# Side-chain changes in a minibinder against 3-dehydroquinate dehydratase

A helical tryptophan, flanked by a tyrosine and nonpolar side chains, marks the site on bacterial 3-dehydroquinate dehydratase addressed by this 67-residue minibinder. All structures and effects described here came from computation, with interfaces scored rather than tested experimentally.

Target sequence: MGFQFAVLNGSNLNWLGKRERAIYGLESWGAIWNRLQKWAPSQDANLTYFQSNSEGTLIDTLQEIDSKVDGVVFNPGAYAHTSIALRDCVASLRVPVVEVHLSKLSKREKFRQFSFIADVAQITIVGFGADGYLLGLTWLKYFYDRSEQR

Starting binder: MNIRQKLFYKFKSIEELEEYANGFLELAKKVLNDDETVRARVVFDEETGEGKIWIYYEEDEEEILKQ

Predicted complex (target, then binder):
């Protein structure tokens, strides 16, 4: 079996491509997911997807998959800016976590310019729209490739 | 026994972290169709050896440096 990577979307990200399109882009989640699935075989990777609007469900999901996956690409949505609980969860995981934000920090409200998740994710990828997810998965593979060299 | 077993890269120096981040930055540029405006910023904690990486577009650099 190849790598197992999870993609986790937080609050309201089930509406990608439907609302706030000037901020997040026009691409639906289904279209984004198809692009990621096209990438996966070339990297000997298998992808799973989770999304929740609930902070508690996101935490429970992360705790459950920590023993089952090799890494997580996490777009926490607004919870990045409010959730110490998610920060503490991510800090306790055994697997690497990539934090992704689709929008540019300079184009958002002041209260969105700080992320509690950034401290506990080794990499944060910001402002690439939908491409941020693919960059996150690319980093997870790079992480393991470099671990083998070291 | 350690409760937390996360695979954290610990770096011996900021230079080692920068080399690691630059290696990824070249891959990121390829994913983005050789976009030369993609940048990486590193934050290194000398006490712990922990490294943090930000990936962003050049036009956003001023805001990222405030992080």
């Amino acid at each position: 079996m190849g790598f197992q990577f999870a993609v986790l979307n937080g609050s309201n990200l089930n509406w990608l491509g439907k609302r706030e399109r000037a901020i997040y882009g026009l691409e639906s989640w289904g279209a984004i997911w198809n692009r990621l699935q096209k990438w996966a075989p070339s990297q000997d990777a298998n992808l799973t997807y989770f999304q929740s609007n609930s902070e508690g469900t996101l935490i429970d999901t992360l705790q459950e998959i920590d023993s089952k996956v090799d890494g997580v690409v996490f777009n926490p949505g607004a919870y990045a800016h409010t959730s110490i609980a998610l920060r503490d969860c991510v800090a306790s995981l055994r697997v690497p976590v990539v934090e992704v934000h689709l929008s540019k920090l300079s184009k958002r409200e002041k209260f969105r310019q700080f992320s509690f998740i950034a401290d506990v994710a080794q990499i944060t990828i910001v402002g690439f729209g939908a491409d941020g997810y693919l960059l996150g998965l690319t980093w997870l593979k790079y992480f393991y490739d470099r671990s083998e060299q070291r | 026994m350690n409760i937390r077993q996360k695979l954290f890269y610990k770096f011996k120096s900021i230079e080692e972290l920068e080399e690691y981040a630059n290696g990824f930055l070249e891959l990121a540029k390829k994913v983005l169709n050789d976009d030369e405006t993609v940048r990486a910023r590193v934050v290194f904690d000398e006490e712990t050896g922990e490294g943090k990486i930000w990936i962003y577009y050049e036009e956003d650099e001023e805001e990222i440096l405030k992080q």

In the starting model, binder strand 2 paired with the target strand Q122–V126. Binder helix 1 lay against target W139, Y142 and their neighbours, while helix 2 reached target K104–S106. Each step changed the binder and was compared with the reference, the best design up to that point.

## Step 1: R4L/G51N

R4L/G51N scored far below the reference. In the binder's N-terminal loop, R4 had rested against target A91, while G51 in strand 2 had grazed target Q122. Neither replacement held a steady contact, and binder E19 lost its salt bridge to target R146. The two effects could not be separated.

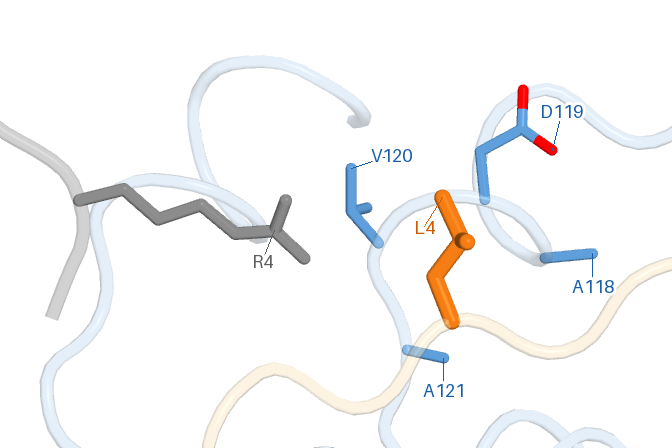
R4L near target A118–A121, with the old binder laid onto the new pose (old side chain gray, new orange, target residues blue). Here and below, any dashes link polar atoms that lie close in one sampled model; the text goes by what most predictions agree on, which may be fewer bonds.

## Step 2: I53A

I53A, in strand 2, was inferior by the score. Isoleucine had packed against target I123 and formed backbone hydrogen bonds with Q122 and T124. Alanine kept none of these, suggesting that the branched side chain helped hold the paired strands together.

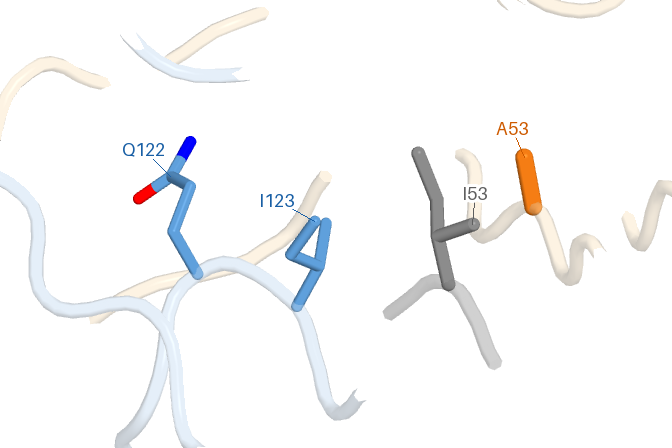
I53A beside target Q122 and I123.

## Step 3: Q5W/K10Q

The loop pair Q5W/K10Q fell far below the reference. Binder Q5 and K10 had only brushed target R94 and R150, respectively. The variant could not be placed with confidence, so its contacts offered no explanation.

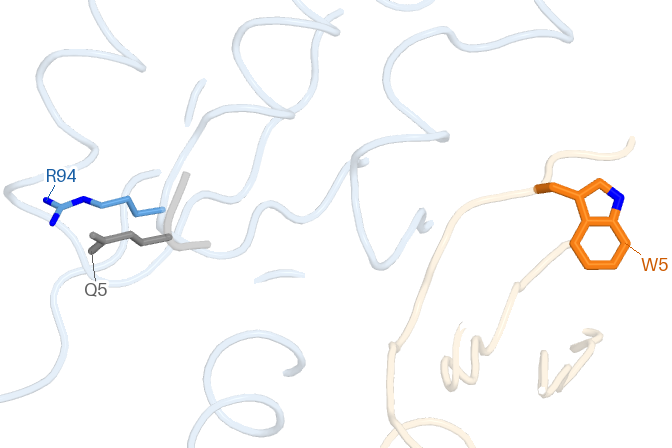
Q5W near target R94, with the variant laid onto the earlier pose.

## Step 4: Q67T

Q67T, at the binder's C-terminus, scored below the reference. Glutamine had hydrogen-bonded to the backbone of target Q113. Threonine made no lasting contact, probably because it was too short to reach.

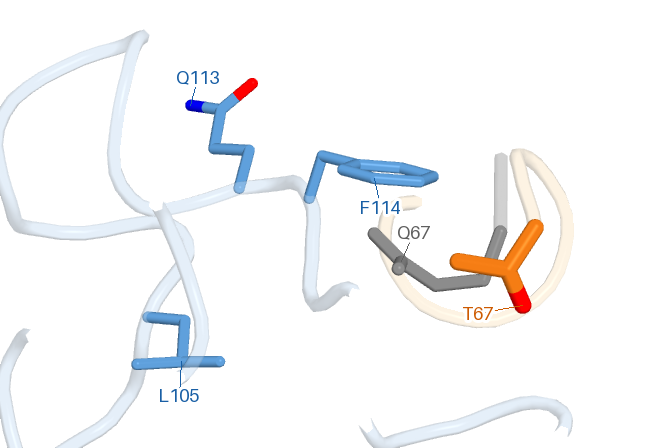
Q67T with target L105, Q113 and F114.

## Step 5: F24S

F24S, in helix 1, left the score about level. The phenyl ring had lain among target I123, T138, W139 and Y142. Serine instead hydrogen-bonded to W139, and the binder loop gained packing against target A91, V95 and V120, which may have offset the missing ring.

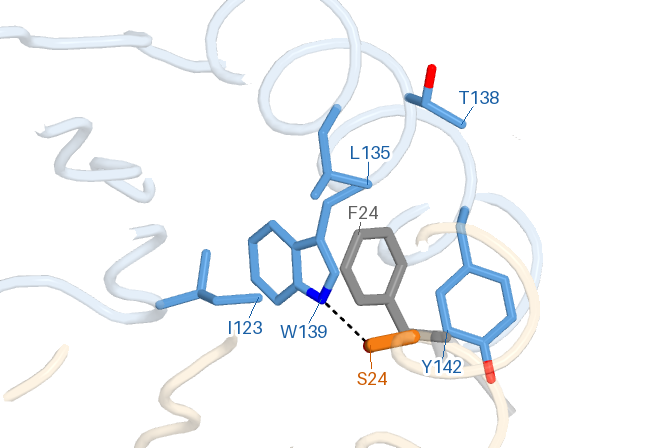
F24S among target I123, L135, T138, W139 and Y142.

## Step 6: F24M

F24M proved inferior to the reference. Methionine still touched target W139 and Y142 but no longer I123 or T138, and the pose shifted. The flexible chain apparently substituted poorly for a flat ring.

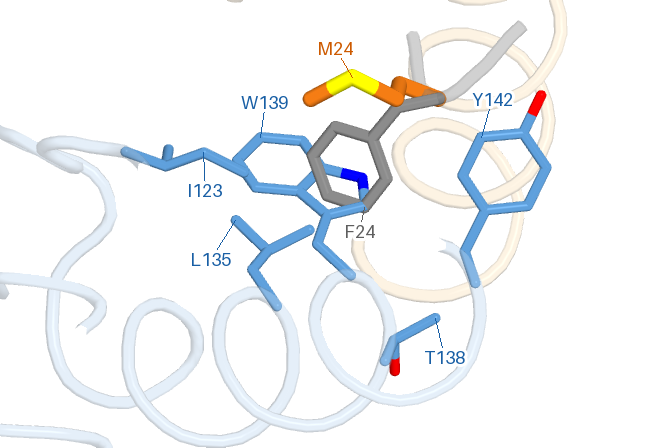
F24M with target I123, L135, T138, W139 and Y142.

## Step 7: F24N

With F24N, the score dropped far below the reference. Asparagine retained only packing on target Y142. The binder moved, and its K52 lost hydrogen bonds to the backbone of target A118 and A121. Polarity alone was an unlikely cause, since serine had been tolerated.

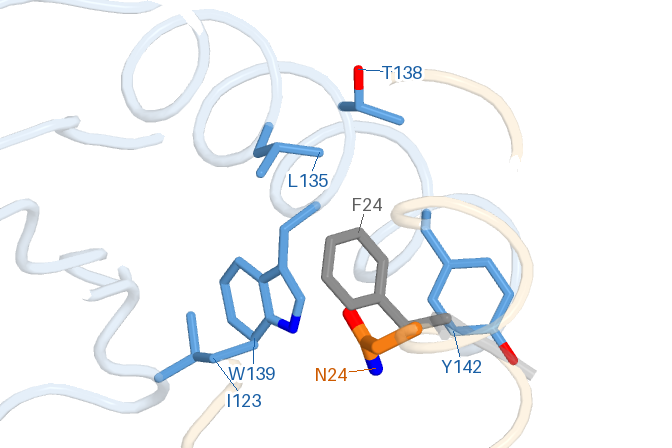
F24N facing target I123, L135, T138, W139 and Y142.

## Step 8: D60T

D60T, in helix 2, scored on a par with the reference and was not retained. Threonine kept the packing on target K104 but gave up the salt bridge. New hydrogen bonds from binder E63 to target L105 and S106 may have compensated.

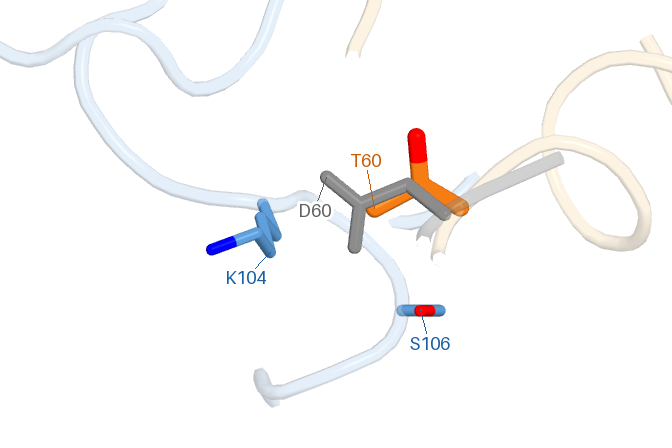
D60T beside target K104 and S106.

## Step 9: Q5W

Q5W alone was far inferior by the score. The bulky indole found no stable partner where glutamine had skimmed target R94, and the pose shifted, breaking polar contacts of binder E19 and K52. This change could therefore have accounted for the result of step 3.

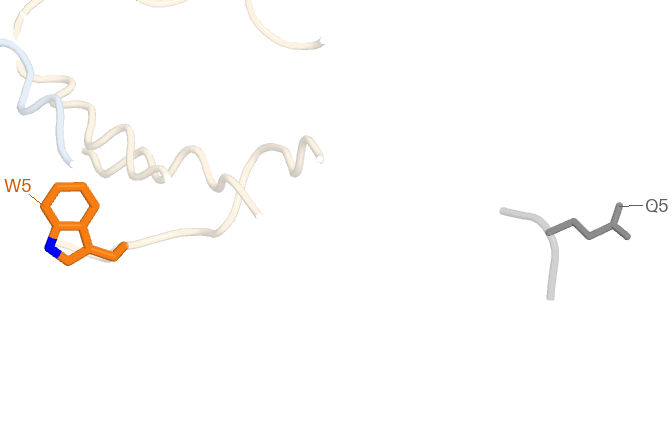
Q5W, with the old binder laid onto the new pose and no target residue close enough to draw.

## Step 10: F24V

F24V placed the design far below the reference. Valine packed on target W139 and Y142 without reaching I123 or T138. Across the series, the replacements appeared to sacrifice the ring's broad coverage, and only serine, with its side-chain hydrogen bond to W139, seemed to make up the loss.

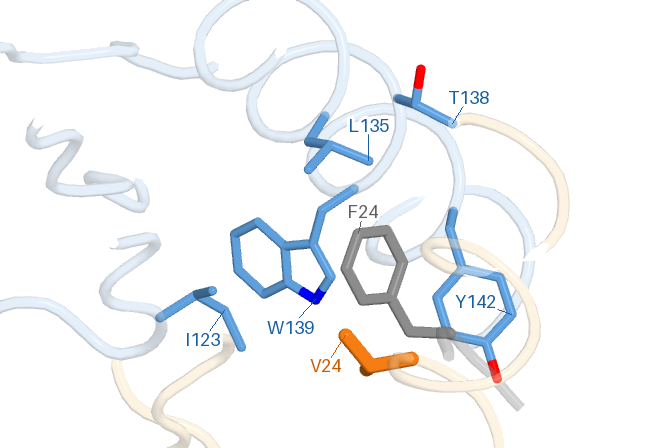
F24V against target I123, L135, T138, W139 and Y142.

## Step 11: G23V/W54H

G23V/W54H was markedly inferior. Valine in helix 1 packed on target Y142, which glycine had scarcely reached. In strand 2, histidine lost the tryptophan's contacts with target A118, T124 and V126, and the pose shifted. Either crowding by valine or the smaller, more polar ring could have been responsible.

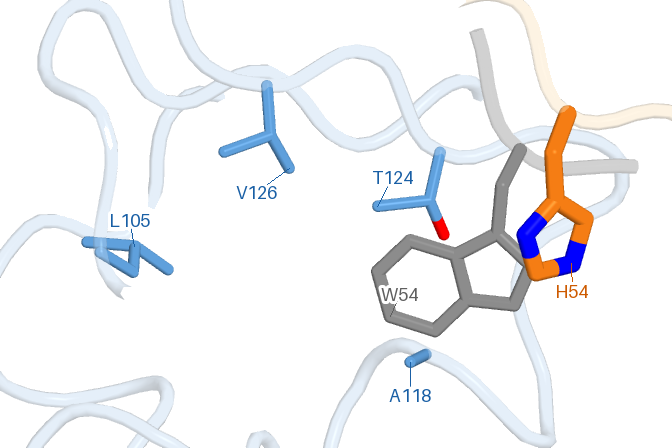
W54H with target L105, A118, T124 and V126.

## Step 12: L32R/K52F

L32R/K52F scored far below the reference. L32 in helix 1 had packed on target F128, D131 and L135, whereas arginine only grazed D131. K52 in strand 2 had hydrogen-bonded to target A118, A121 and T124, which a phenyl side chain cannot do. The binder shifted, bringing its N-terminus onto the target strand; neither change was tested alone.

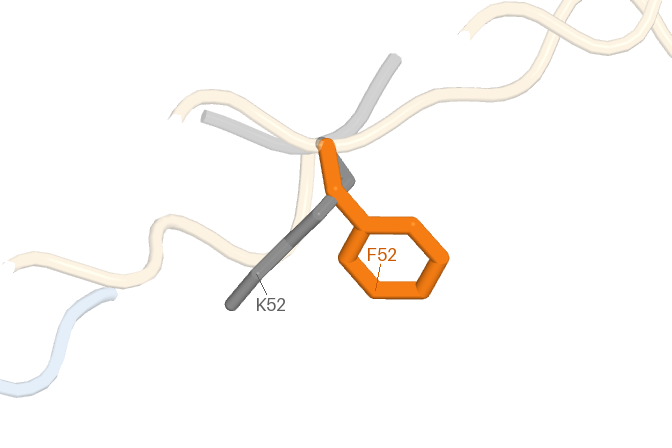
K52F, with the old binder laid onto the new pose and no target residue within drawing range.

## Step 13: K10R

K10R, in the loop, scored above the reference and replaced it. Lysine had been marginally in touch with target R150, and arginine had no steady partner, so local contacts did not explain the gain. Elsewhere, binder Y57 gained packing on target K104 and binder D60 engaged target L105, while binder E59 lost its salt bridge to K104.

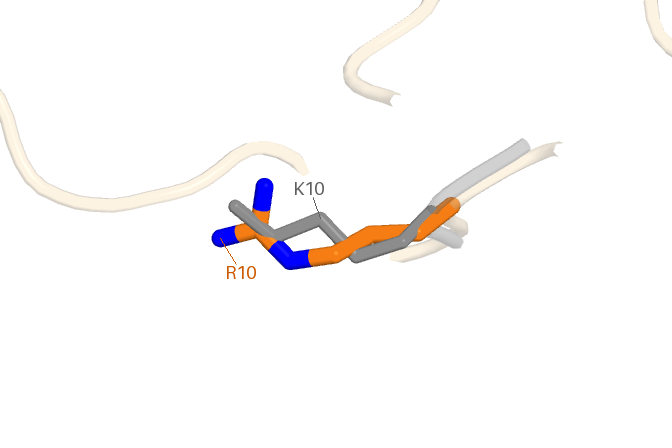
K10R, with no target residue near enough to draw.

## Step 14: Y9V

Y9V made little difference relative to the K10R reference and was set aside. Like tyrosine, valine at this loop position packed on target F143 and hydrogen-bonded through its backbone to target Q122. The aromatic ring thus appeared dispensable.

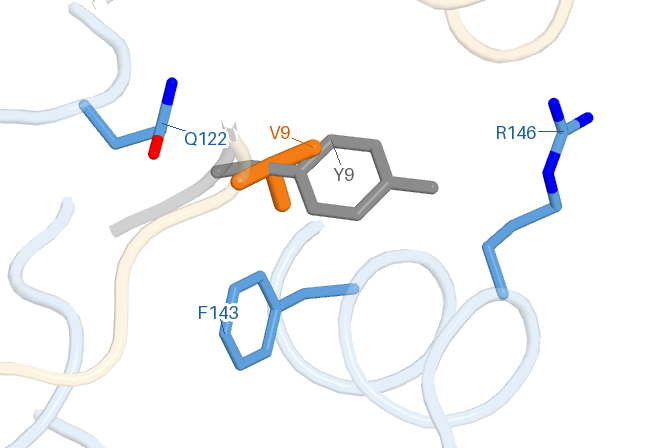
Y9V with target Q122, F143 and R146.

## Step 15: E59Y

E59Y, in helix 2, was inferior by the score. In the current reference, glutamate formed a salt bridge with target K107 and packed on K104. Tyrosine preserved only the packing, consistent with a preference for negative charge beside these lysines.

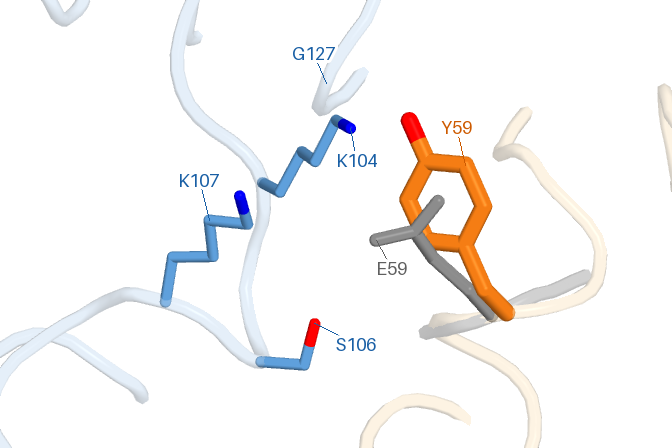
E59Y near target K104, S106, K107 and G127.

## Step 16: E19D/Y57F

E19D/Y57F roughly matched the reference and was not carried forward. Aspartate in helix 1 maintained the salt bridge to target R146, adding packing and a hydrogen bond from its backbone. Phenylalanine in strand 2 covered target K104, G127 and F128 as tyrosine had, suggesting that the hydroxyl contributed little.

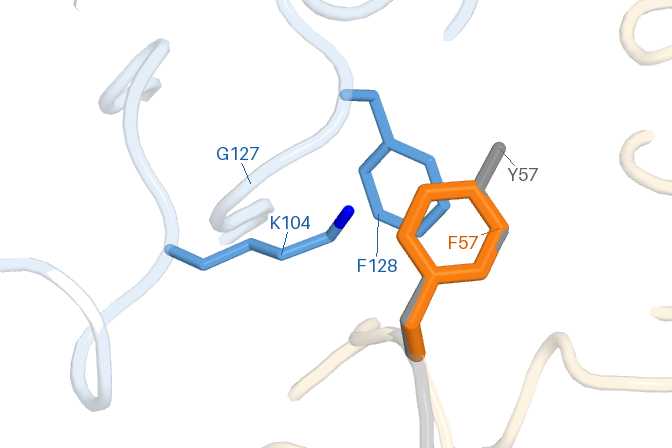
Y57F against target K104, G127 and F128.

## Step 17: F8T/Y9R

The loop changes F8T/Y9R were superior by the score and became the reference. T8, like F8, touched the target only lightly. R9 exchanged the tyrosine's contacts with target Q122 and F143 for a hydrogen bond to the backbone of R146. Nearby, binder K6 and L7 gained hydrogen bonds to the backbone of target A91, L93 and R94. The loop may have seated better, although neither change could be credited individually.

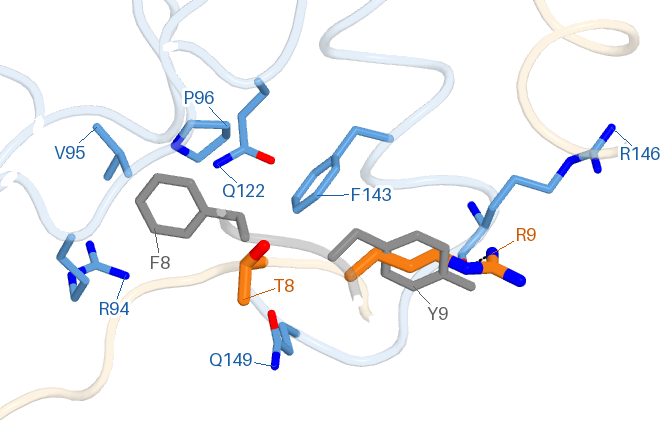
F8T/Y9R with target R94, V95, P96, Q122, F143, R146 and Q149.

## Step 18: Y57V

Y57V, in strand 2, scored about the same as the reference and was not adopted. Valine lost the contact with target G127 but still packed on K104 and F128, so a smaller nonpolar group seemed sufficient.

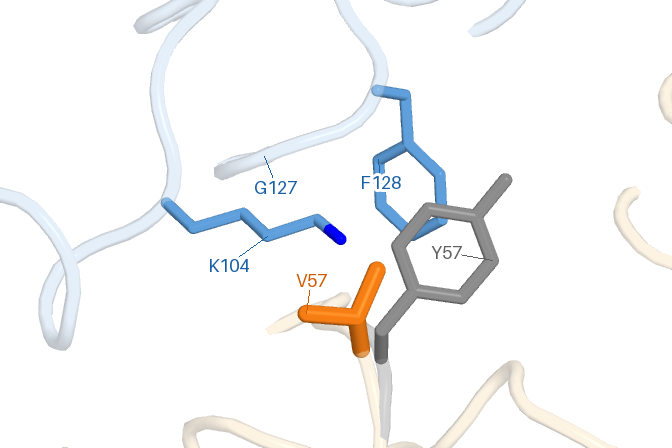
Y57V beside target K104, G127 and F128.

## The resulting design

The best design carried F8T/Y9R/K10R. It scored above the starting binder, and its interface was predicted with confidence.

Final binder: MNIRQKLTRRFKSIEELEEYANGFLELAKKVLNDDETVRARVVFDEETGEGKIWIYYEEDEEEILKQ

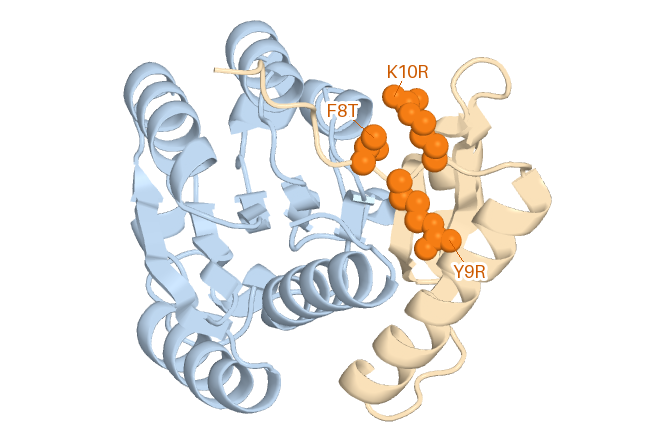
The final complex, with the target pale blue, the binder pale orange and the changed side chains as orange spheres.

## What the target asks of a binder

The predictions favored backbone pairing with target T124 and V126, supported by large nonpolar side chains at binder I53, W54 and I55. Of these, only I53 was changed alone, and alanine was inferior. On helix 1, they favored phenylalanine at position 24 against target I123, T138, W139 and Y142; serine was comparable, but methionine, asparagine and valine were not. Binder Y20, V31 and L32 extended the modelled packing across this face.

At the edges, the models preferred an acid at binder position 59, near the target's lysines, and glutamine over threonine at 67. Position 57 accepted aromatic or branched nonpolar residues, and position 60 tolerated losing its charge. In the loop, T8/R9/R10 was favored, with K6, L7 and R9 hydrogen-bonding to the target backbone. The predictions argued against tryptophan at position 5 and, on the evidence of paired changes only, against R4L/G51N, G23V/W54H and L32R/K52F.